Target, an mRNA interferase from Chloroflexota: MARAPLRGEVWTVDLSPTRGDEQDLIRPAVVISSDSFNRSAAGLVMVLPVTRTRREIPFHVEVRPPEGGLRSTSYVLCDQIRTVAKERLGARRGEIAAMTMNRVAERLRVLLEL

Starting antibody Fv: VH: QVQLVQSGAEVKKPGSSVKVSCKASGGTIRDSKISWVRQAPGQGLEWMGWIVSILDYTNYAQKFQGRVIITADESSNTAYMELNSLKSEDTAVYYCAKEEIYVSDDYVILQGIGMAIWGQGTMVTVSS VL: DIVLTQTPLSLPVSLGDQASISCRSSQSLLRSDGNNYLHWYLQKPGQSPKLLIYKASNRASGVPDRFSGSGSGTDFTLKISRVEAEDLGVYFCSQSYDHNRITFGAGTKLELK

Structure prediction before any mutation:
Amino acid sequence: MARAPLRGEVWTVDLSPTRGDEQDLIRPAVVISSDSFNRSAAGLVMVLPVTRTRREIPFHVEVRPPEGGLRSTSYVLCDQIRTVAKERLGARRGEIAAMTMNRVAERLRVLLEL
Amino acid sequence: QVQLVQSGAEVKKPGSSVKVSCKASGGTIRDSKISWVRQAPGQGLEWMGWIVSILDYTNYAQKFQGRVIITADESSNTAYMELNSLKSEDTAVYYCAKEEIYVSDDYVILQGIGMAIWGQGTMVTVSS
Amino acid sequence: DIVLTQTPLSLPVSLGDQASISCRSSQSLLRSDGNNYLHWYLQKPGQSPKLLIYKASNRASGVPDRFSGSGSGTDFTLKISRVEAEDLGVYFCSQSYDHNRITFGAGTKLELK
Repeated sequence: MARAPLRGEVWTVDLSPTRGDEQDLIRPAVVISSDSFNRSAAGLVMVLPVTRTRREIPFHVEVRPPEGGLRSTSYVLCDQIRTVAKERLGARRGEIAAMTMNRVAERLRVLLEL
Repeated sequence: QVQLVQSGAEVKKPGSSVKVSCKASGGTIRDSKISWVRQAPGQGLEWMGWIVSILDYTNYAQKFQGRVIITADESSNTAYMELNSLKSEDTAVYYCAKEEIYVSDDYVILQGIGMAIWGQGTMVTVSS
Repeated sequence: DIVLTQTPLSLPVSLGDQASISCRSSQSLLRSDGNNYLHWYLQKPGQSPKLLIYKASNRASGVPDRFSGSGSGTDFTLKISRVEAEDLGVYFCSQSYDHNRITFGAGTKLELK
């Protein structure tokens, strides 16, 4: 990886090795961990998966193309935080807008009572 | 119908690097998972890593992390494996192999159906 | 890493014999989709490996029906009902249960007595 990922960026991430999943899936995810954590020796980042499946869940934040380098209308799954090793990140796809990241942050604050 | 043709044999000195090519014909590497597997003389098979070309996503075996670089060039329909800081124990035949994947927009499903198509192998000899 | 242990390492046969090769995994290769992510390859002398069986029991395209795979979890078997001269070579099992750490067994050499 040439550089540390930044908060708000969309990256291709291998999210497959949760045991019990039906399929191994490489998909987009939004980086939500701070820039300082992402650069740290921990070797970890915290991400939210992105899906094209609309489920009418209030904690799913809509993102429309071309935002985040996405090709289809997509949803950030704020209720599905994953901590992953940096090695699981592939190509950078882009960055979500500040307004969208604010909506994500609001959902996280509610979910986590912060 | 898909064929993988690899570059020719190489003789290298310790400490140098080698870059082996793997050209596809009868199909594209874009929608493929290309693995690199090596075999030292008289020994078994050792997986080195793979690339999913369409996502430019690589994964390396821990033993080779930091020494191996796997890339793909869609315009030439060719995958590459570069191994740096060569040692005599890197003397081996290096194979590329193709596995089918499912691609949908920004998503790739790794079907886990094995490496069905193999290149002919490239002998790399490391000696002083 | 998932360790695959093949037995025997060498299997002398006569043409026409039935042959059986075992592969044991250090952990289960069965995923929740009901598939075992274990594959078998044959490497004939002087040739590249060739996929024979994928996901424990499925024959790859062009593989004769005298080859069959069975087993689940940690124990897998490749059988050849009637060995032919073209079947001689080294058989490898391989797992893709952990697609980030693909591993191979040490190989079983099928050879004439």

Residues were numbered sequentially along each chain, not by an antibody scheme. All structures and binding changes here were computed; none was observed.

The site centred on the target strand around Ile26. Heavy Val108 and Leu110, in CDR-H3, paired backbone to backbone with target Ile26 and Asp24, while heavy Trp50, Leu55 and Tyr57, in CDR-H2, covered Ile26. On one side, heavy Asp105 and Asp106 faced target Arg52, Arg71 and Arg93. On the other, the light chain met target Asp14 and Asp24.

## Mutant 1

After heavy Asp105→Glu and Tyr107→Trp, the binder was predicted to bind more loosely than the starting design. In CDR-H3, Asp105 had formed a salt bridge with target Arg52 and a hydrogen bond with Ser72. Tyr107 had lain against target Leu25, Arg27, Pro28 and Arg52, hydrogen-bonding to the backbone of Val50 and Arg52. Both replacements were larger and may have fitted poorly, but the mutant could not be placed reliably.

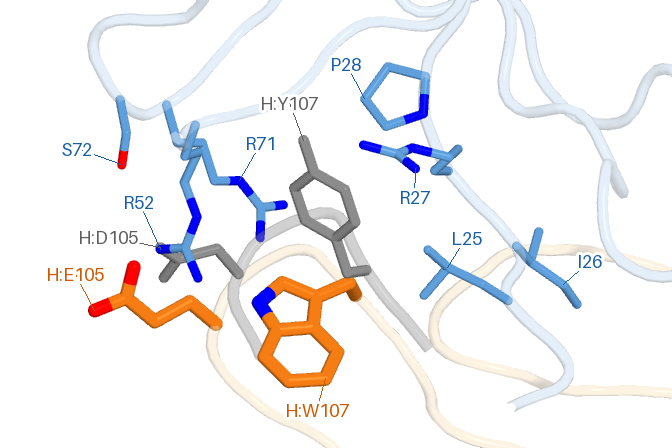
Heavy Asp105→Glu and Tyr107→Trp overlaid on the earlier pose, with old side chains gray, new ones orange and target residues, including Pro28, Arg52 and Ser72, blue. Throughout, dashed lines are the polar contacts of just the one model drawn; some don't hold up in repeat predictions, and the text doesn't count them.

## Mutant 2

With heavy Tyr107→Pro, light Arg31→Trp and light Tyr97→Val, predicted affinity trailed far behind the starting design's. Proline lacked tyrosine's ring and hydroxyl and could have distorted CDR-H3. Tryptophan could not replace the salt bridge from Arg31, in CDR-L1, to target Asp24. Tyr97 had made no lasting target contact. No dependable pose emerged, and the effects could not be separated.

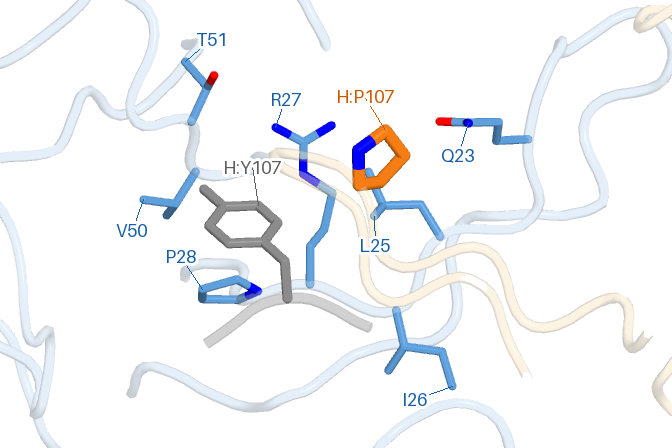
Heavy Tyr107→Pro overlaid on the earlier pose, near target Leu25, Arg27, Pro28 and Val50.

## Mutant 3

Once heavy Asp106→Glu, light Arg31→Asn and light His99→Ser were introduced, binding was expected to decrease sharply. Asp106 had formed salt bridges with target Arg71 and Arg93, and glutamate lengthened that side chain. The light substitutions removed a charge facing target Asp24 and the CDR-L3 histidine that had hydrogen-bonded to both Asp14 and Asp24. Neglecting these acids was a plausible cost, though the pose was uncertain.

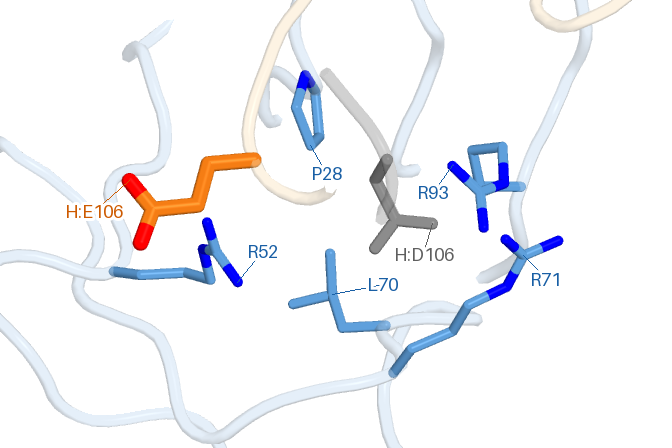
Heavy Asp106→Glu overlaid on the earlier pose, near target Pro28, Arg71 and Arg93.

## Mutant 4

After heavy Gly112→Asn, the binder was predicted to bind tighter. This CDR-H3 glycine had made no stable target contact, whereas asparagine hydrogen-bonded to target Asp24. An amide is a good donor to a carboxylate, which probably explained the gain, even though heavy Asp106 lost its contacts with target Arg71. This mutant became the working design.

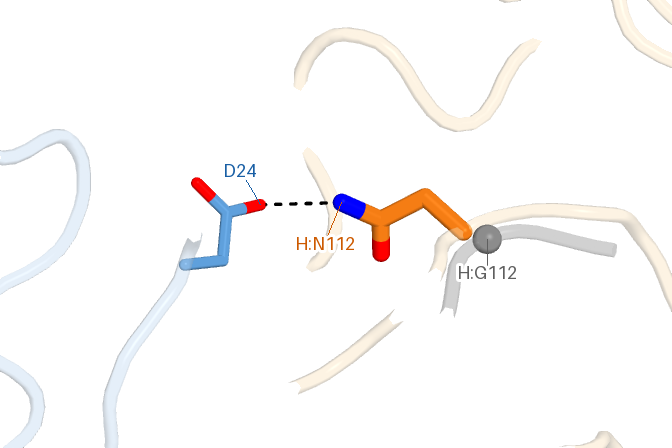
Heavy Gly112→Asn beside target Asp24.

## Mutant 5

The predicted affinity conferred by light Asp33→Glu roughly equalled that of the working design. The CDR-L1 aspartate had held no persistent contact, and the longer glutamate only grazed target Asp21 and Glu22. An acid presumably had little to gain from approaching other acids. The substitution was not kept.

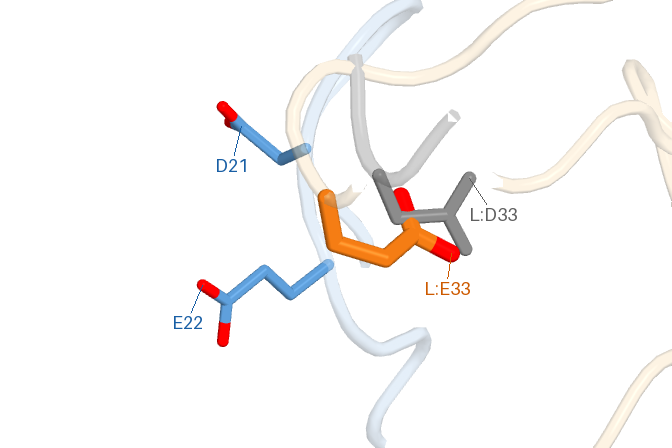
Light Asp33→Glu near target Asp21 and Glu22.

## Mutant 6

With light Arg31→Asn, Ser32→His and His99→Tyr, binding was expected to fall far below the working design's. Ser32 had only brushed target Glu22, but Arg31 had paired with Asp24, and His99 had bridged Asp14 and Asp24. Lost charge and added bulk may have spoiled this polar network, although no reliable pose showed how. The substitutions were dropped.

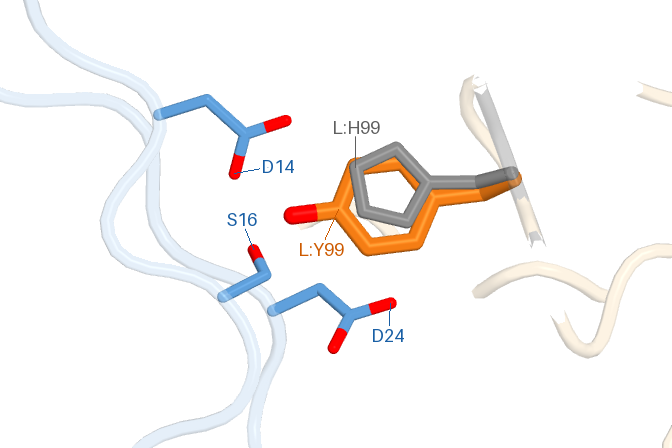
Light His99→Tyr overlaid on the earlier pose, near target Asp14, Ser16 and Asp24.

## Mutant 7

After heavy Ser104→Lys, Asp105→Leu and Leu110→Asn, the binder was predicted to bind much more loosely. The first two put a positive charge near target Arg52 and removed a negative one. The third replaced a greasy side chain lying against target Asp24 and Ile26 with a polar one. Any of these could have hurt, and the mutant's placement was unresolved. None was kept.

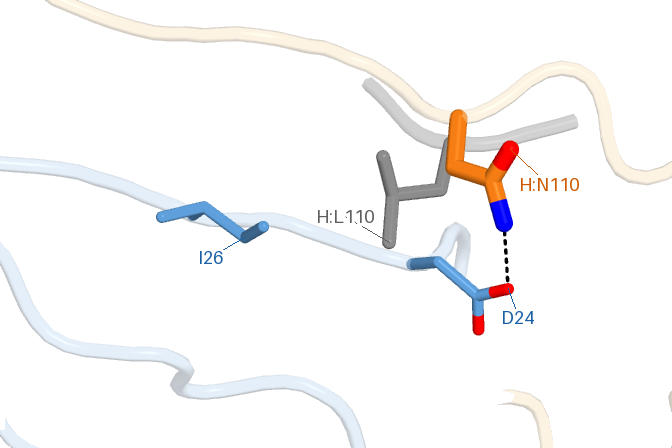
Heavy Leu110→Asn near target Asp24 and Ile26.

## Mutant 8

With heavy Ile54→Thr, heavy Ile109→Thr and light Ser96→Thr, predicted affinity exceeded the working design's. Thr109 rested on target Gln23 as isoleucine had, position 54 lost a marginal touch on Arg71, and light position 96 stayed out of steady contact. These contacts did not explain the gain. Elsewhere, heavy Asp106 regained contact with target Arg71, and heavy Tyr107 recovered its packing on Pro28 and its bond to the Val50 backbone, suggesting a better-seated CDR-H3. All three substitutions entered the working design.

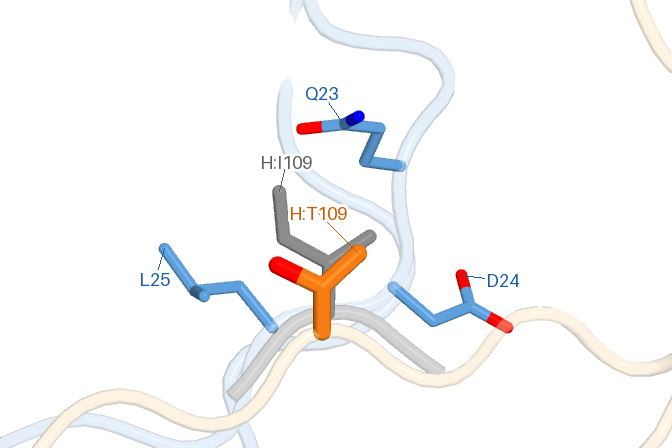
Heavy Ile109→Thr near target Gln23, Asp24 and Leu25.

## Mutant 9

Once heavy Asp105→Thr and Leu110→Met were made, binding was expected to decrease. Methionine preserved leucine's backbone pairing and packing. Threonine leaned on target Arg71 but gave up the salt bridge to Arg52 and the hydrogen bond to Ser72. Losing an acid among arginines seemed the likelier cause, though it was not tested alone. The working design stood.

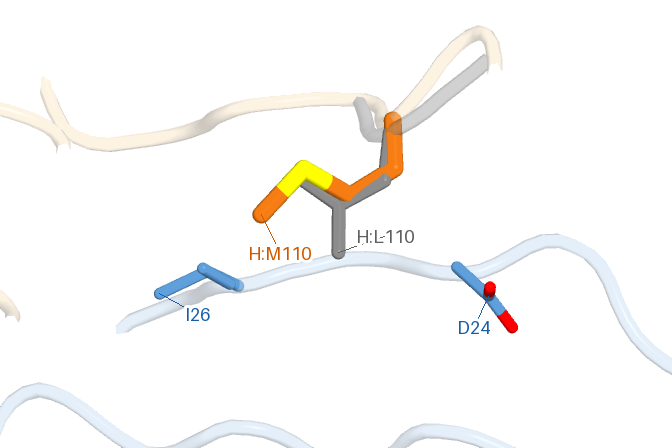
Heavy Leu110→Met against target Asp24 and Ile26.

## Mutant 10

After light Arg31→Lys and Asn100→Arg, the binder was predicted to bind much tighter. Lys31 kept the salt bridge to target Asp24. In CDR-L3, Asn100 had hydrogen-bonded to target Asp14; arginine made a salt bridge there, reached the Glu87 backbone and lay against Arg88. Neighbouring light Arg101 also gained a salt bridge to Glu87. These bonds apparently outweighed the like charge of target Arg88. Both substitutions joined the working design.

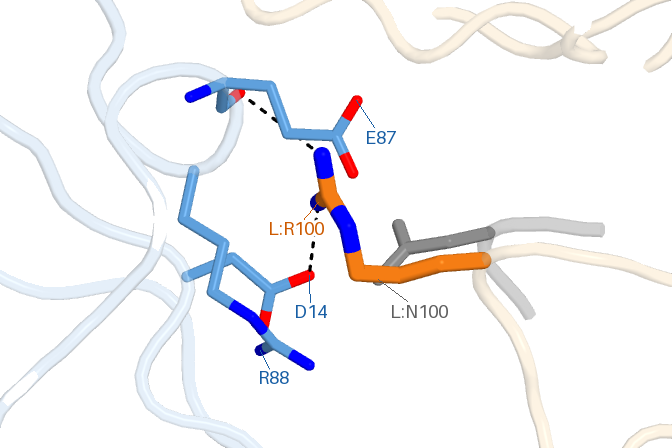
Light Asn100→Arg among target Asp14, Glu87 and Arg88.

## Mutant 11

The predicted affinity conferred by heavy Tyr57→Val trailed the working design's. Tyrosine had spanned target Asp14, Ile26, Arg88 and Gly90 and hydrogen-bonded to the Arg88 backbone. Valine touched only Ile26, and light Arg100 and Arg101 lost their bonds to target Glu87. New contacts from heavy Val52 and Leu55 did not compensate. The long, hydroxyl-tipped ring seemed to steady this corner, and it was retained.

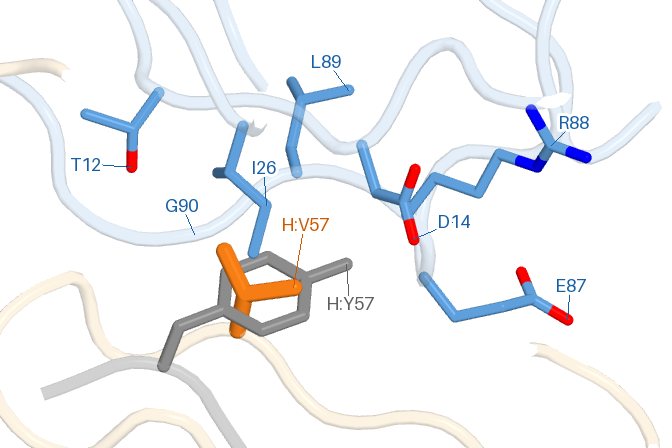
Heavy Tyr57→Val near target Asp14, Ile26, Arg88 and Gly90.

## Mutant 12

With heavy Thr109→Ile, light Arg100→Asn and light Arg101→Lys, binding was expected to drop steeply. Ile109 still met target Gln23, but Asn100 scarcely reached Asp14, and Lys101 did not hold Glu87 despite its charge. Heavy Tyr107 also lost contact with target Pro28 and Val50. The missing CDR-L3 salt bridges offered the simplest explanation, perhaps compounded by a shift in CDR-H3. Nothing was carried forward.

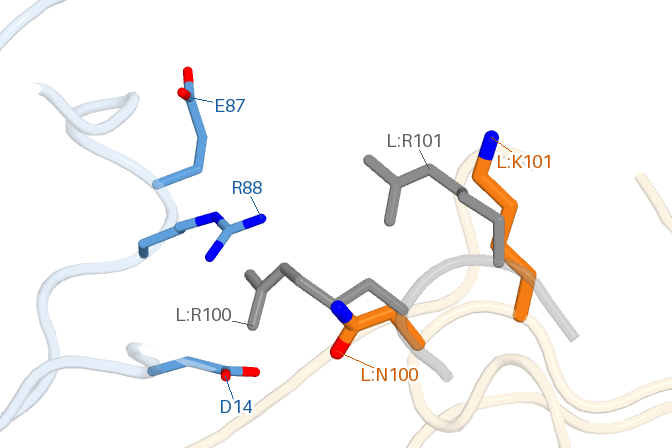
Light Arg100→Asn and Arg101→Lys near target Asp14, Glu87 and Arg88.

## Mutant 13

After heavy Tyr57→Phe, light His99→Arg and light Arg100→Asp, the binder was predicted to bind far more loosely. Phenylalanine still covered target Ile26 but had no hydroxyl for the Arg88 backbone, and Asp100 made no lasting contact. Arg99 formed salt bridges with target Asp14 and Asp24, yet light Lys31 and Arg101 lost theirs, and heavy Trp50 left Ile26. The new ion pairs apparently could not offset these losses, and the working design stood.

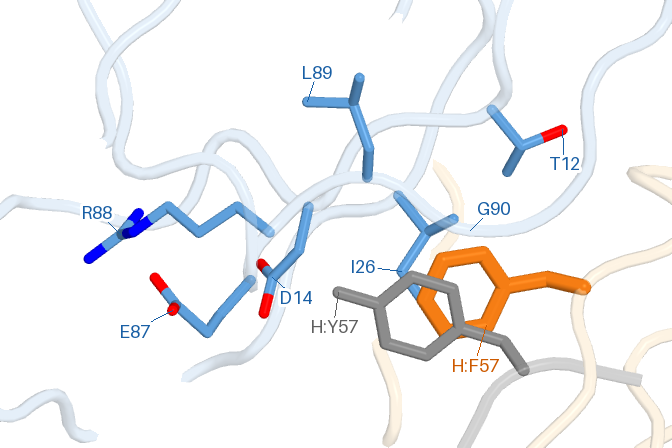
Heavy Tyr57→Phe near target Ile26, Arg88, Leu89 and Gly90.

## Mutant 14

The predicted affinity conferred by light Lys31→Arg about matched the working design's. Either base formed the salt bridge with target Asp24. This isolated reversal implied that the gain in mutant 10 had come mainly from light Arg100. Lysine stayed.

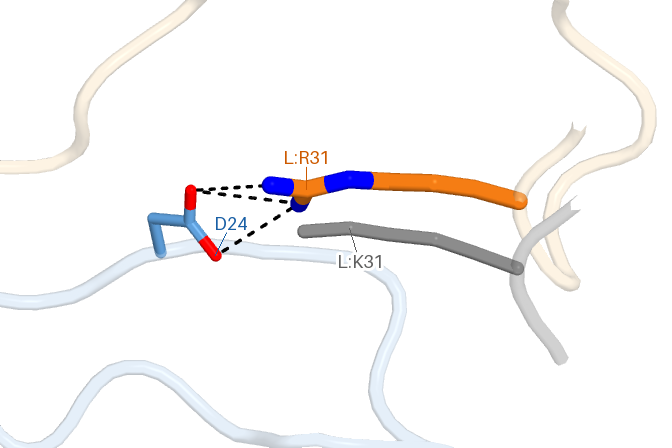
Light Lys31→Arg beside target Asp24.

## Mutant 15

Once heavy Gln111→Leu, heavy Ala116→Asp and light Lys31→Arg were combined, binding was expected to stay about level. Leu111 gave up a glancing contact with target Gln23, position 116 made no steady contact in either form, and Arg31 again paired with Asp24. The two CDR-H3 positions appeared peripheral to the interface. None of the substitutions was adopted.

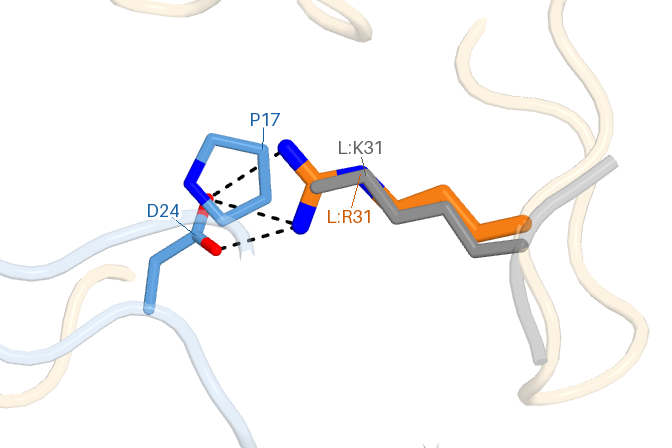
Light Lys31→Arg near target Pro17 and Asp24.

## Mutant 16

After heavy Leu110→Phe and light Arg100→Asp, the binder was predicted to bind much more loosely. Phenylalanine kept leucine's contacts and added target Leu25, though heavy Trp50 lost Ile26. Asp100 formed a salt bridge with target Arg88 but set a negative charge beside Asp14, and light Arg101 lost Glu87. The charge reversal probably cost most, though crowding by phenylalanine could not be excluded. Neither was kept.

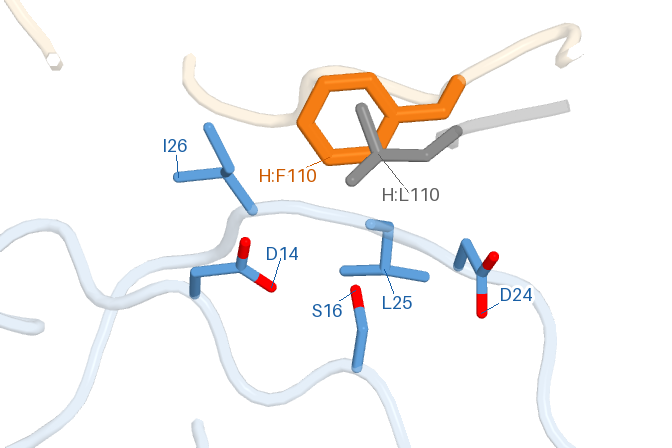
Heavy Leu110→Phe near target Asp24, Leu25 and Ile26.

## The overall best design

Mutant 10 was the best overall, with a confidently modelled interface and far stronger predicted binding than the start. It carried heavy Ile54→Thr, Ile109→Thr and Gly112→Asn, and light Arg31→Lys, Ser96→Thr and Asn100→Arg.

Final sequence: VH: QVQLVQSGAEVKKPGSSVKVSCKASGGTIRDSKISWVRQAPGQGLEWMGWIVSTLDYTNYAQKFQGRVIITADESSNTAYMELNSLKSEDTAVYYCAKEEIYVSDDYVTLQNIGMAIWGQGTMVTVSS VL: DIVLTQTPLSLPVSLGDQASISCRSSQSLLKSDGNNYLHWYLQKPGQSPKLLIYKASNRASGVPDRFSGSGSGTDFTLKISRVEAEDLGVYFCSQTYDHRRITFGAGTKLELK

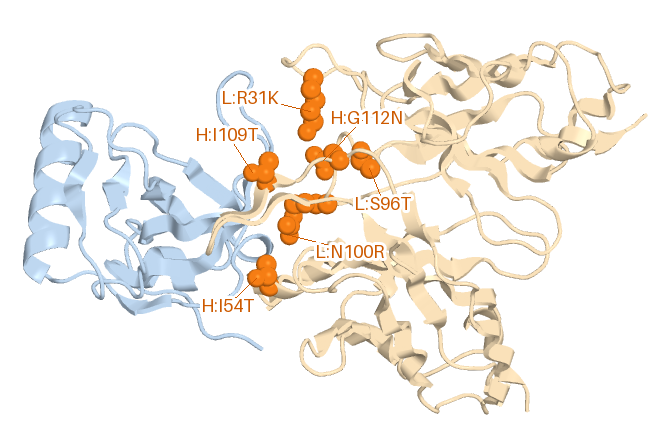
The whole final complex, with the target pale blue, the binder pale orange and side chains differing from the start as orange spheres.

## What the target wanted

The predictions favored a CDR-H3 paired with the backbone of target Asp24 and Ile26, with hydrophobic cover over Ile26 from heavy Trp50, Leu55, Tyr57 and Leu110. Tyrosine suited heavy position 57, apparently because it also reached the target Arg88 backbone.

Around the target's acids, they favored bases and hydrogen-bond donors: arginine at light 100 for Asp14 and at light 101 for Glu87, lysine or arginine at light 31 and asparagine at heavy 112 for Asp24, and histidine at light 99 between Asp14 and Asp24. On the basic side, they favored heavy Asp105 and Asp106 facing target Arg52 and Arg93, with heavy Tyr107 lying against Arg27, Pro28 and Val50.

The predictions argued against shrinking heavy Tyr57, placing an acid at light 100, removing the charge at light 31 or heavy 105, and replacing heavy Tyr107. Only the first was tested alone, so the other cautions rested on combined substitutions and their contacts.